Mutating a minibinder against a DUF6429 domain-containing protein

The target is a DUF6429 domain-containing protein from the Terrabacteria group, or possibly one domain of it.

Target sequence: MEWDTDKIDEMALAVMFFSMFDEKLFDDTYYARMWKGLSWAITDRMHEKGWIADPRSKNKSVVVSEEGRKLAEELAVKYFARK

Starting binder sequence: SDNEPIGVKVKDEKSEVGKELAQAIIEQQKKEGPAKFKKKLKTAKTVIVGDFVFVLHKVVDGKLIYYVKSLKKDEYFKSVLDGSILTITPLKKQ

This is the structural model for those sequences.
């Protein structure tokens, strides 16, 4: 069985949107992080796609790029918002 | 022009992590091209470059001022983009 990994990674990103939080840097600047807890195969591909920073660390969360944040929100609305 | 590469100046020649940041910027420009990379820096609030995150702080007289965090080391920088010149200055964590 060959799986559609692009669709898997999109679904993962959509779910991870609900774990997103801001972390303070300096002078009221913030950047977004998401809790991770998925297999390395998924999070490595998300990193290759430019959605998150390198997931290979001891931190339980990962930094989200502007592209990743926007896409995560878009996918979450598409799939999980009630109409 | 939009195709002019960003030149990088590290203000502290002793900063090993600052040199890593400079190299990460050079490599990112090679991967995605100067025009796309420059547009991303000028329009996004948060930009990931290798193992670093840039967060836009403010724009002063057409210059973009970023705070930069190393994601692998406990080190921080201020970066200023002025035209095609990006300066990198170490910051102390406060």
């Amino acid at each position: 069985m060959e799986w559609d990994t692009d669709k898997i990674d999109e679904m993962a990103l959509a779910v991870m949107f609900f774990s997103m939080f801001d972390e303070k840097l300096f002078d009221d600047t913030y950047y977004a992080r998401m809790w991770k807890g998925l297999s390395w195969a998924i999070t490595d591909r998300m990193h290759e796609k430019g959605w998150i920073a390198d997931p290979r660390s001891k931190n339980k969360s990962v930094v989200v790029s502007e592209e990743g944040r926007k896409l995560a929100e878009e996918l979450a609305v598409k799939y999980f918002a009630r109409k | 022009s939009d195709n002019e590469p960003i030149g990088v100046k590290v203000k502290d020649e002793k900063s090993e992590v600052g040199k890593e940041l400079a190299q990460a910027i050079i490599e990112q420009q090679k991967k995605e091209g100067p025009a796309k990379f420059k547009k991303k820096l000028k329009t996004a609030k948060t930009v990931i470059v290798g193992d670093f995150v840039f967060v836009l702080h403010k724009v002063v007289d057409g210059k973009l001022i970023y705070y930069v965090k190393s994601l692998k080391k406990d080190e921080y920088f201020k970066s200023v983009l002025d035209g095609s010149i990006l300066t990198i200055t170490p910051l102390k964590k406060q």

All structures and binding effects described here are computed, and none is measured.

Assume the starting binder receives Thr46→Pro and Ile48→Thr. Thr46 only grazes the target, while Ile48 rests on target Ile52, Ala53, Val63 and Ser65. Is binding predicted to drop?

Result: Yes, it is predicted to drop sharply, and no reliable bound arrangement emerges. Proline may disrupt the binder's second strand, and threonine offers less hydrophobic surface than isoleucine. The starting design remains the incumbent, the best so far and the basis of the next variant.

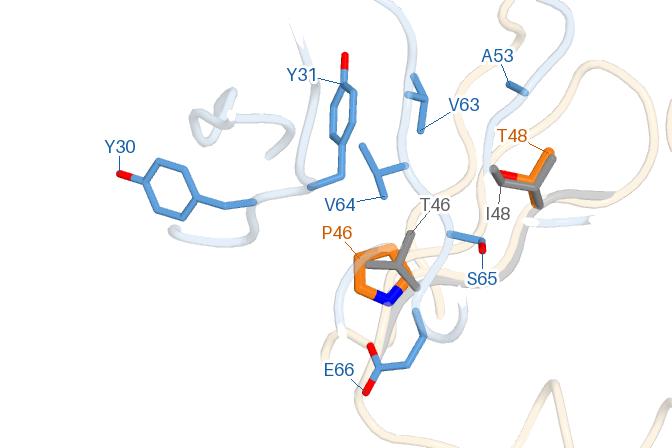
Thr46→Pro and Ile48→Thr overlaid on the earlier pose, with old side chains gray, new ones orange and target residues, including Tyr31 and Val63, blue. These views use one predicted model apiece and draw its polar contacts as dashes; the text follows the consensus of the predictions, so the two can differ.

Ile48→Asp changes that same isoleucine, and Leu56→Ser replaces a leucine that skims target Thr29. After these mutations, does predicted binding go down?

Result: Yes, it goes far down in the prediction, with no dependable pose. Placing a charge against a largely nonpolar patch is probably costly.

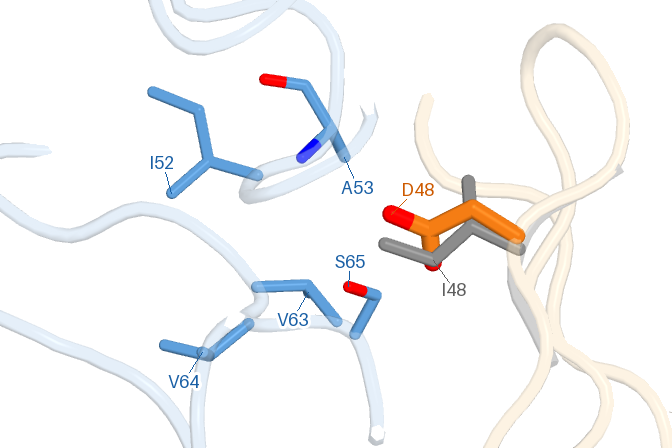
Ile48→Asp overlaid on the earlier pose, near target Ile52, Ala53 and Val63.

Binder Leu71 touches target Val63, and binder Gln94 hardly reaches target Phe26. Is predicted binding lost with Leu71→Phe and Gln94→Met?

Result: Yes, predicted binding declines. Phe71 meets target Ala53 and Val63, and Met94 lies against target Phe26. However, binder Val55 leaves target Tyr31 and binder Tyr67 loses its hydrogen bond to target Asp27, which may outweigh the gains.

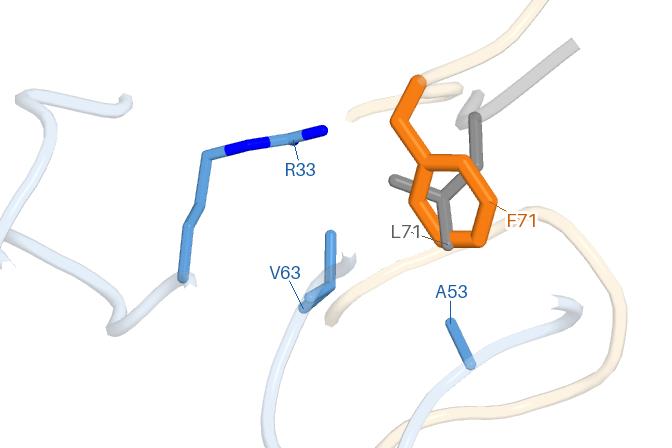
Leu71→Phe beside target Arg33, Ala53 and Val63.

Suppose Ile48→Phe and Leu71→Gly replace two side chains that both touch target Val63. Is binding expected to fall?

Result: Yes, it is expected to fall. Phe48 keeps the isoleucine's partners and adds target Val64, but Gly71 makes no lasting contact, and binder Lys69 leaves target Leu25. The ring may fit awkwardly, or glycine may loosen its loop.

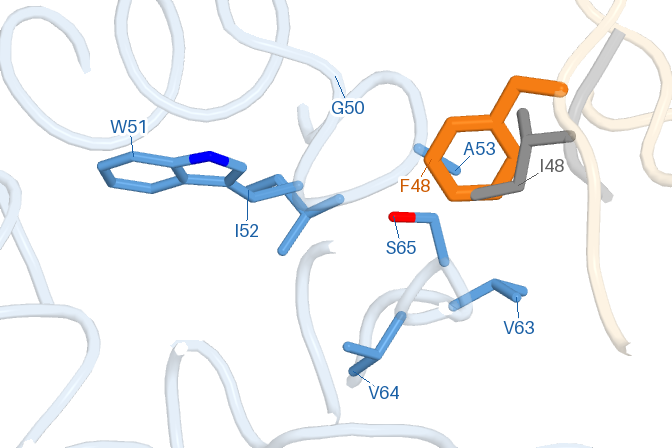
Ile48→Phe among target Ile52, Ala53, Val63, Val64 and Ser65.

Binder Lys45 hydrogen-bonds through its backbone to target Glu66, and binder Val55 sits against target Leu25 and Tyr31. After Lys45→Tyr and Val55→Thr, does modelled binding go down?

Result: Yes, modelled binding goes down. Tyr45 keeps the bond and adds one to the backbone of target Tyr30. Thr55 retains target Leu25 but trades Tyr31 for a hydrogen bond to Thr29. The polar gains may not repay the lost nonpolar contact.

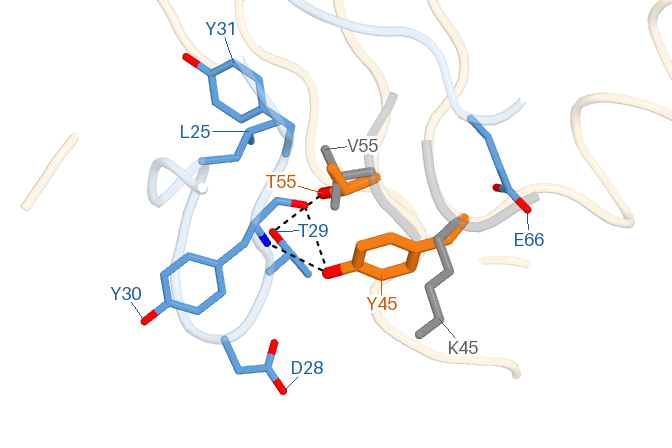
Lys45→Tyr and Val55→Thr with target Leu25, Thr29, Tyr30, Tyr31 and Glu66.

Lys69, on the binder's fourth strand, lies against target Leu25 and Tyr31, while its terminal Gln94 brushes target Phe26. Is predicted binding lost with Lys69→Arg and Gln94→Gly?

Result: No, predicted binding is gained, and both mutations enter the incumbent. Arg69 stays on target Leu25, forms a salt bridge with Glu23 and hydrogen-bonds to Tyr31, though it nears the target's positive Arg33. Gly94 has no stable contact. Arginine's broad, hydrogen-donating tip plausibly helps, but neither mutation is tested alone.

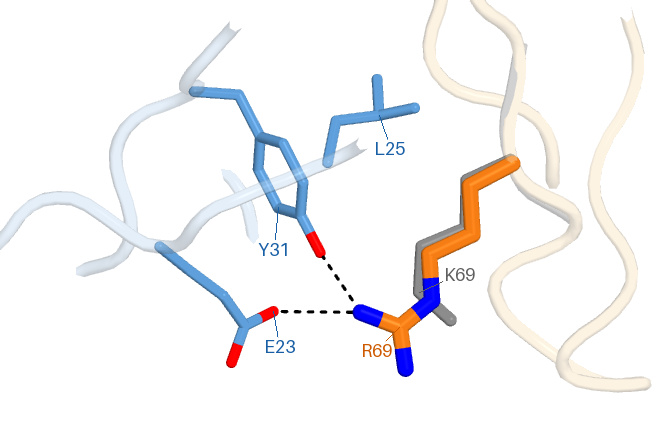
Lys69→Arg with target Glu23, Leu25 and Tyr31.

Assume Leu71→Ile and Lys72→Thr are introduced where the leucine touches target Val63 and the lysine forms a salt bridge with target Asp54. Is binding predicted to drop?

Result: Yes, a drop is predicted. Ile71 still reaches target Val63, but Thr72 finds no steady partner, so the missing salt bridge is the likelier cause.

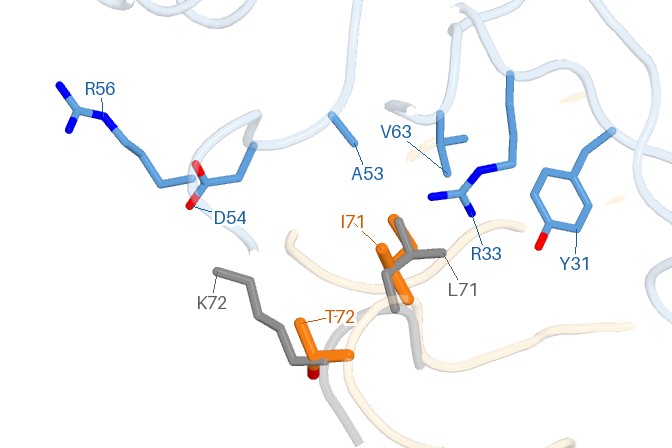
Leu71→Ile and Lys72→Thr near target Asp54, Arg56 and Val63.

Binder Asp51 sits near the like charge of target Asp54, and binder Leu71 meets target Val63. After Asp51→Glu and Leu71→Phe, does computed binding go down?

Result: Yes, computed binding weakens. Glu51 makes no lasting contact, and Phe71 adds target Ala53. As in the earlier Phe71 variant, binder Val55 parts from target Tyr31, suggesting that the ring shifts the fit elsewhere.

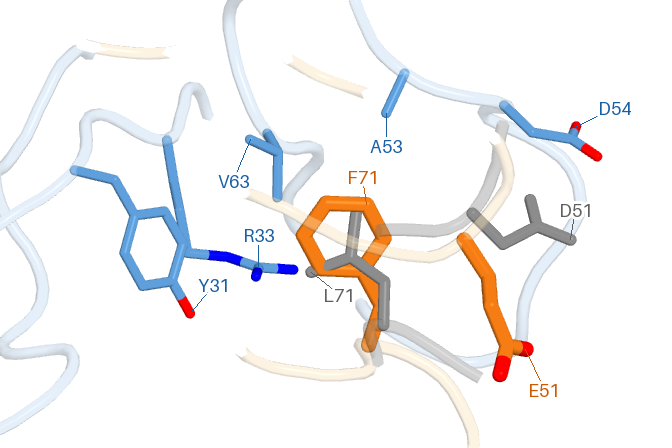
Asp51→Glu and Leu71→Phe near target Ala53, Asp54 and Val63.

Binder Tyr67 contacts target Phe26, Asp27 and Thr29, hydrogen-bonding to Asp27, while binder Val68 grazes target Leu25. Is predicted binding lost with Tyr67→His and Val68→Tyr?

Result: Yes, predicted binding declines steeply. His67 touches target Leu25, Phe26 and Thr29 and bonds to Thr29 instead, while Tyr68 remains marginal. Histidine may be too short to reach target Asp27, and the bulkier neighbour could strain the binder's fold.

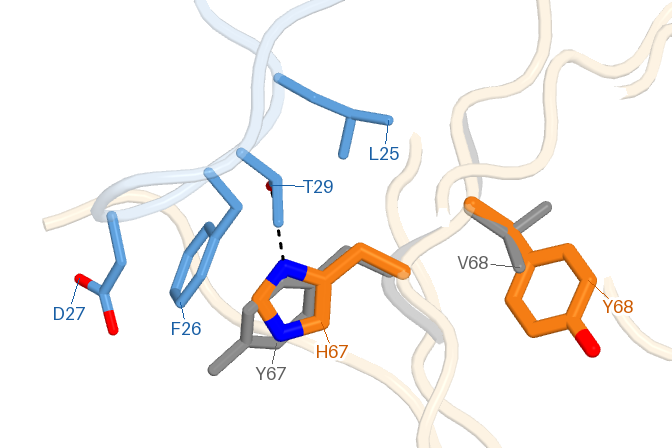
Tyr67→His and Val68→Tyr with target Leu25, Phe26, Asp27 and Thr29.

Suppose Asp51→Ser removes the charge near target Asp54, and Val53→Glu replaces a valine nestled against target Tyr31 and Val63. Is binding expected to fall?

Result: Yes, a large fall is expected, and the binder cannot be placed with confidence. Burying glutamate in a hydrophobic spot probably costs more than any relief from repulsion.

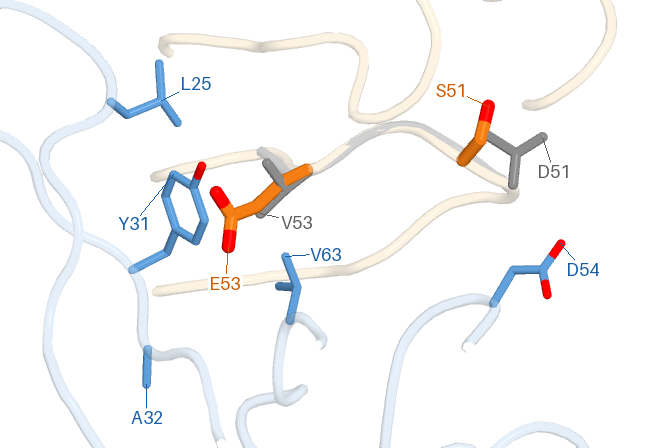
Asp51→Ser and Val53→Glu overlaid on the earlier pose, near target Tyr31, Asp54 and Val63.

The incumbent's Ile48 touches target Ala53, Val63 and Ser65, and its Arg69 engages target Glu23, Leu25 and Tyr31. After Ile48→Val and Arg69→Val, does modelled binding go down?

Result: Yes, modelled binding goes far down. Val48 no longer reaches target Val63, and Val69 holds none of arginine's partners. Both side chains appear too short.

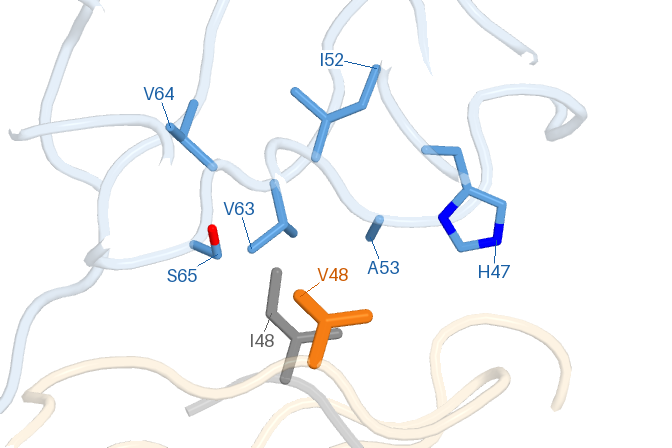
Ile48→Val near target Ile52, Ala53, Val63 and Ser65.

Is predicted binding lost when Arg69→Val, at the salt bridge to target Glu23, comes with Tyr76→Trp, at a contact with target Leu25?

Result: Yes, predicted binding declines greatly. Both new residues touch target Leu25, and Trp76 adds target Phe26. The larger ring apparently cannot make up for arginine's salt bridge and hydrogen bond.

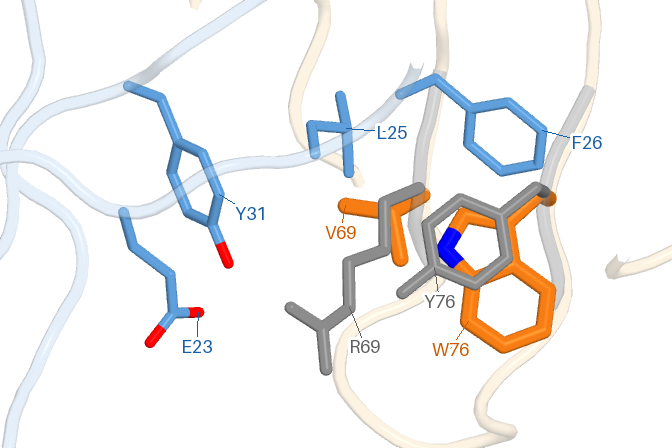
Arg69→Val and Tyr76→Trp with target Glu23, Leu25, Phe26 and Tyr31.

Assume Lys45→Leu and Ile48→Phe are introduced. The lysine now only skims target Glu66, while the isoleucine rests on target Ala53, Val63 and Ser65. Is binding predicted to drop?

Result: Yes, it is predicted to drop heavily, leaving no trustworthy pose. Phenylalanine may crowd the site, but there are no contacts to explain why this loss exceeds that of the earlier Phe48 variant.

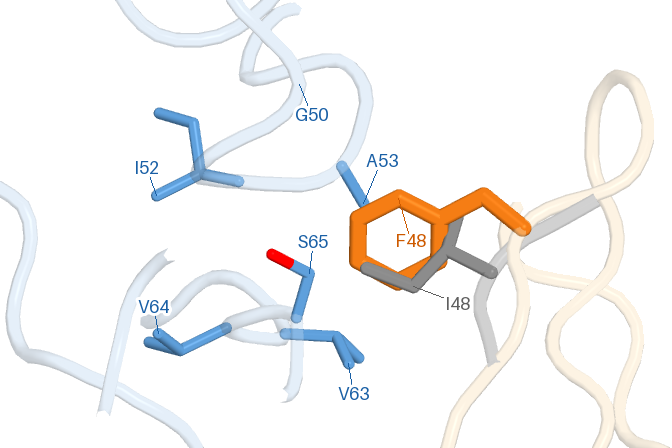
Ile48→Phe near target Ile52, Ala53, Val63 and Ser65.

Binder Thr46 lightly brushes target Tyr30, Tyr31, Val64 and Glu66, and binder Arg69 bonds with target Glu23 and Tyr31. After Thr46→Val and Arg69→Tyr, does computed binding go down?

Result: Yes, computed binding is much weaker. Val46 meets target Tyr31 and forms a backbone-to-backbone hydrogen bond with Glu66, but Tyr69 keeps only target Leu25. Losing arginine's polar contacts is again a likely cause.

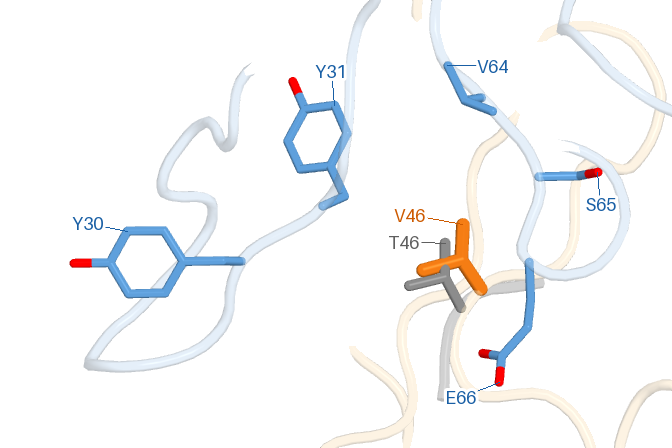
Thr46→Val beside target Tyr30, Tyr31 and Glu66.

Binder Val53 sits against target Tyr31 and Val63, while binder Lys93 scarcely reaches target Phe26. Is predicted binding lost with Val53→Ala and Lys93→Asn?

Result: Yes, predicted binding declines. Ala53 only grazes target Val63, and Asn93 has no regular partner. Alanine probably leaves a gap that valine fills.

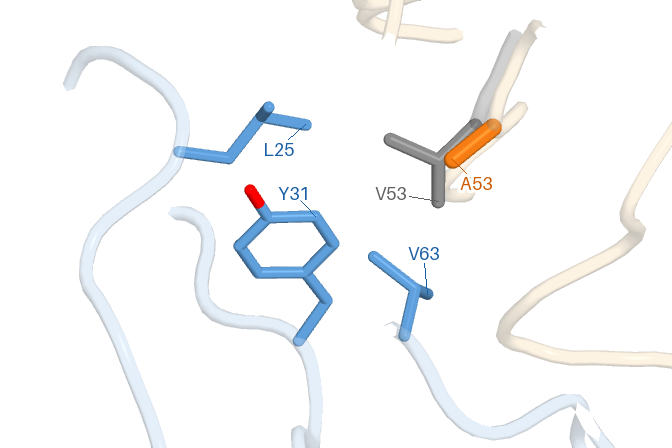
Val53→Ala with target Leu25, Tyr31 and Val63.

Suppose Thr46→Asn alters the threonine that skims the target around Tyr31 and Glu66, and Arg69→Tyr replaces the partner of target Glu23, Leu25 and Tyr31. Is binding expected to fall?

Result: Yes, it is expected to fall steeply, with no convincing bound arrangement. Tyrosine cannot supply the salt bridge, and asparagine generally suits a strand less well than threonine, so both may contribute.

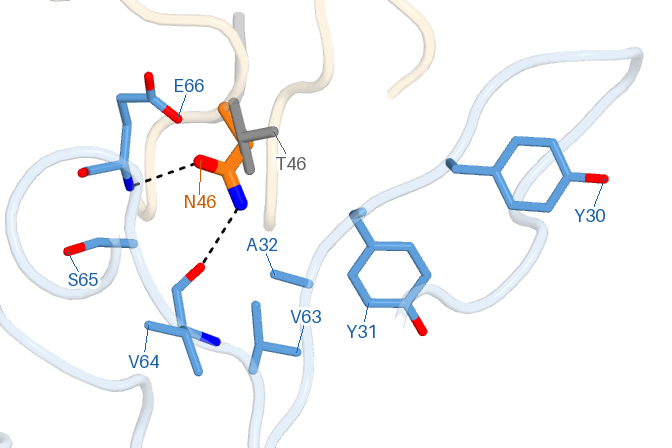
Thr46→Asn overlaid on the earlier pose, near target Tyr31, Val64 and Glu66.

In the binder's loops, Leu71 touches target Val63 and Leu91 touches target Phe26. After Leu71→Asn and Leu91→His, does modelled binding go down?

Result: No, modelled binding goes up instead, and this variant becomes the incumbent. Asn71 gives up target Val63 for a hydrogen bond to the backbone of Asp54, while His91 stays against target Phe26. A small amide may suit this target loop, although histidine or shifts elsewhere, such as binder Arg69 settling onto target Tyr31, could also matter.

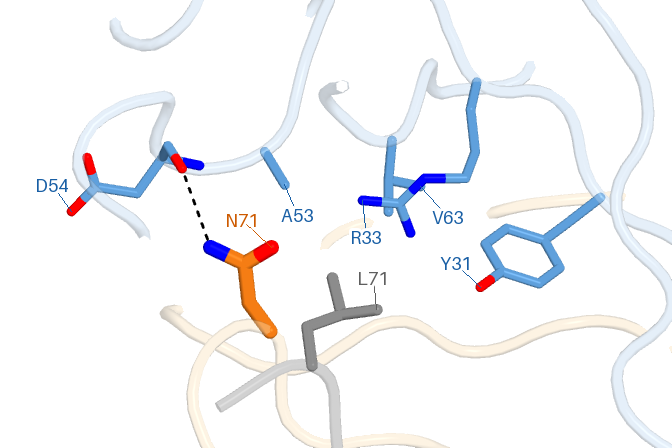
Leu71→Asn near target Ala53, Asp54 and Val63.

Binder His57 hydrogen-bonds to target Thr29, and binder Asn71 to the backbone of target Asp54. Is predicted binding lost with His57→Ser and Asn71→Glu?

Result: Yes, predicted binding declines. Ser57 preserves the bond to target Thr29, and Glu71 touches target Val63 and forms a salt bridge with Arg33. The backbone bond disappears, however, and binder Arg69 and Lys72 sit less snugly on the target, which may outweigh the new charge pair.

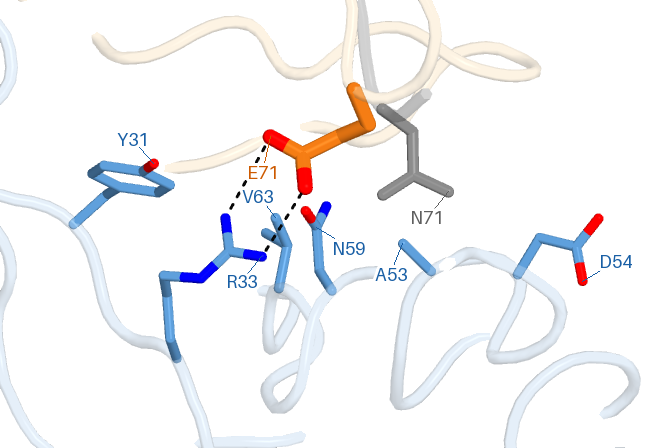
Asn71→Glu near target Arg33, Asp54 and Val63.

The best design overall carries Lys69→Arg, Leu71→Asn, Leu91→His and Gln94→Gly. It is predicted to bind better than the start, and its interface is modelled with confidence.

Final binder sequence: SDNEPIGVKVKDEKSEVGKELAQAIIEQQKKEGPAKFKKKLKTAKTVIVGDFVFVLHKVVDGKLIYYVRSNKKDEYFKSVLDGSILTITPHKKG

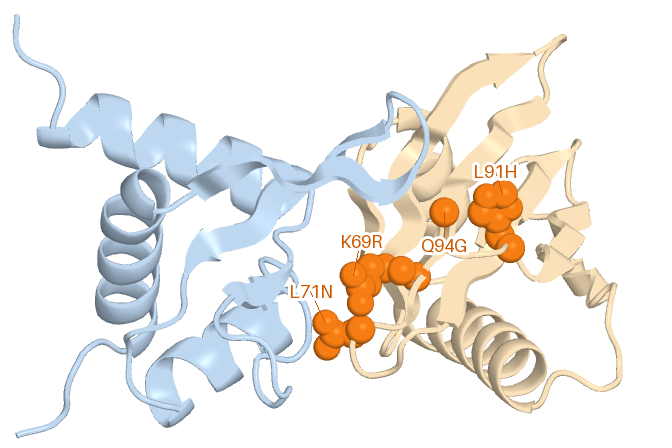
The whole final complex, with the target pale blue, the binder pale orange and side chains that differ from the start as orange spheres.

What does this target want from a binder? The predictions favor medium-sized hydrophobic side chains on the binder's strands: Ile48 against target Ile52, Ala53 and Ser65, Val53 against target Val63, and Val55 against target Leu25 and Tyr31. Beside them, binder Tyr67 and Tyr76 cover target Leu25 and Phe26, with the former also hydrogen-bonding to target Asp27.

Around that core, the predictions favor well-placed polar groups: Arg69 near target Glu23 and Tyr31, Asn71 at the backbone of target Asp54, and Lys72 paired with that aspartate's charge. The final model keeps arginine's hydrogen bond but not its salt bridge, so its value probably goes beyond charge.

They disfavor variants that shrink, enlarge or add polarity at binder position 48, put alanine or glutamate at 53, shorten Tyr67, replace Arg69 with valine or tyrosine, put phenylalanine at 71, or remove the charge at 72. Because every variant pairs two mutations, each of these preferences remains an inference.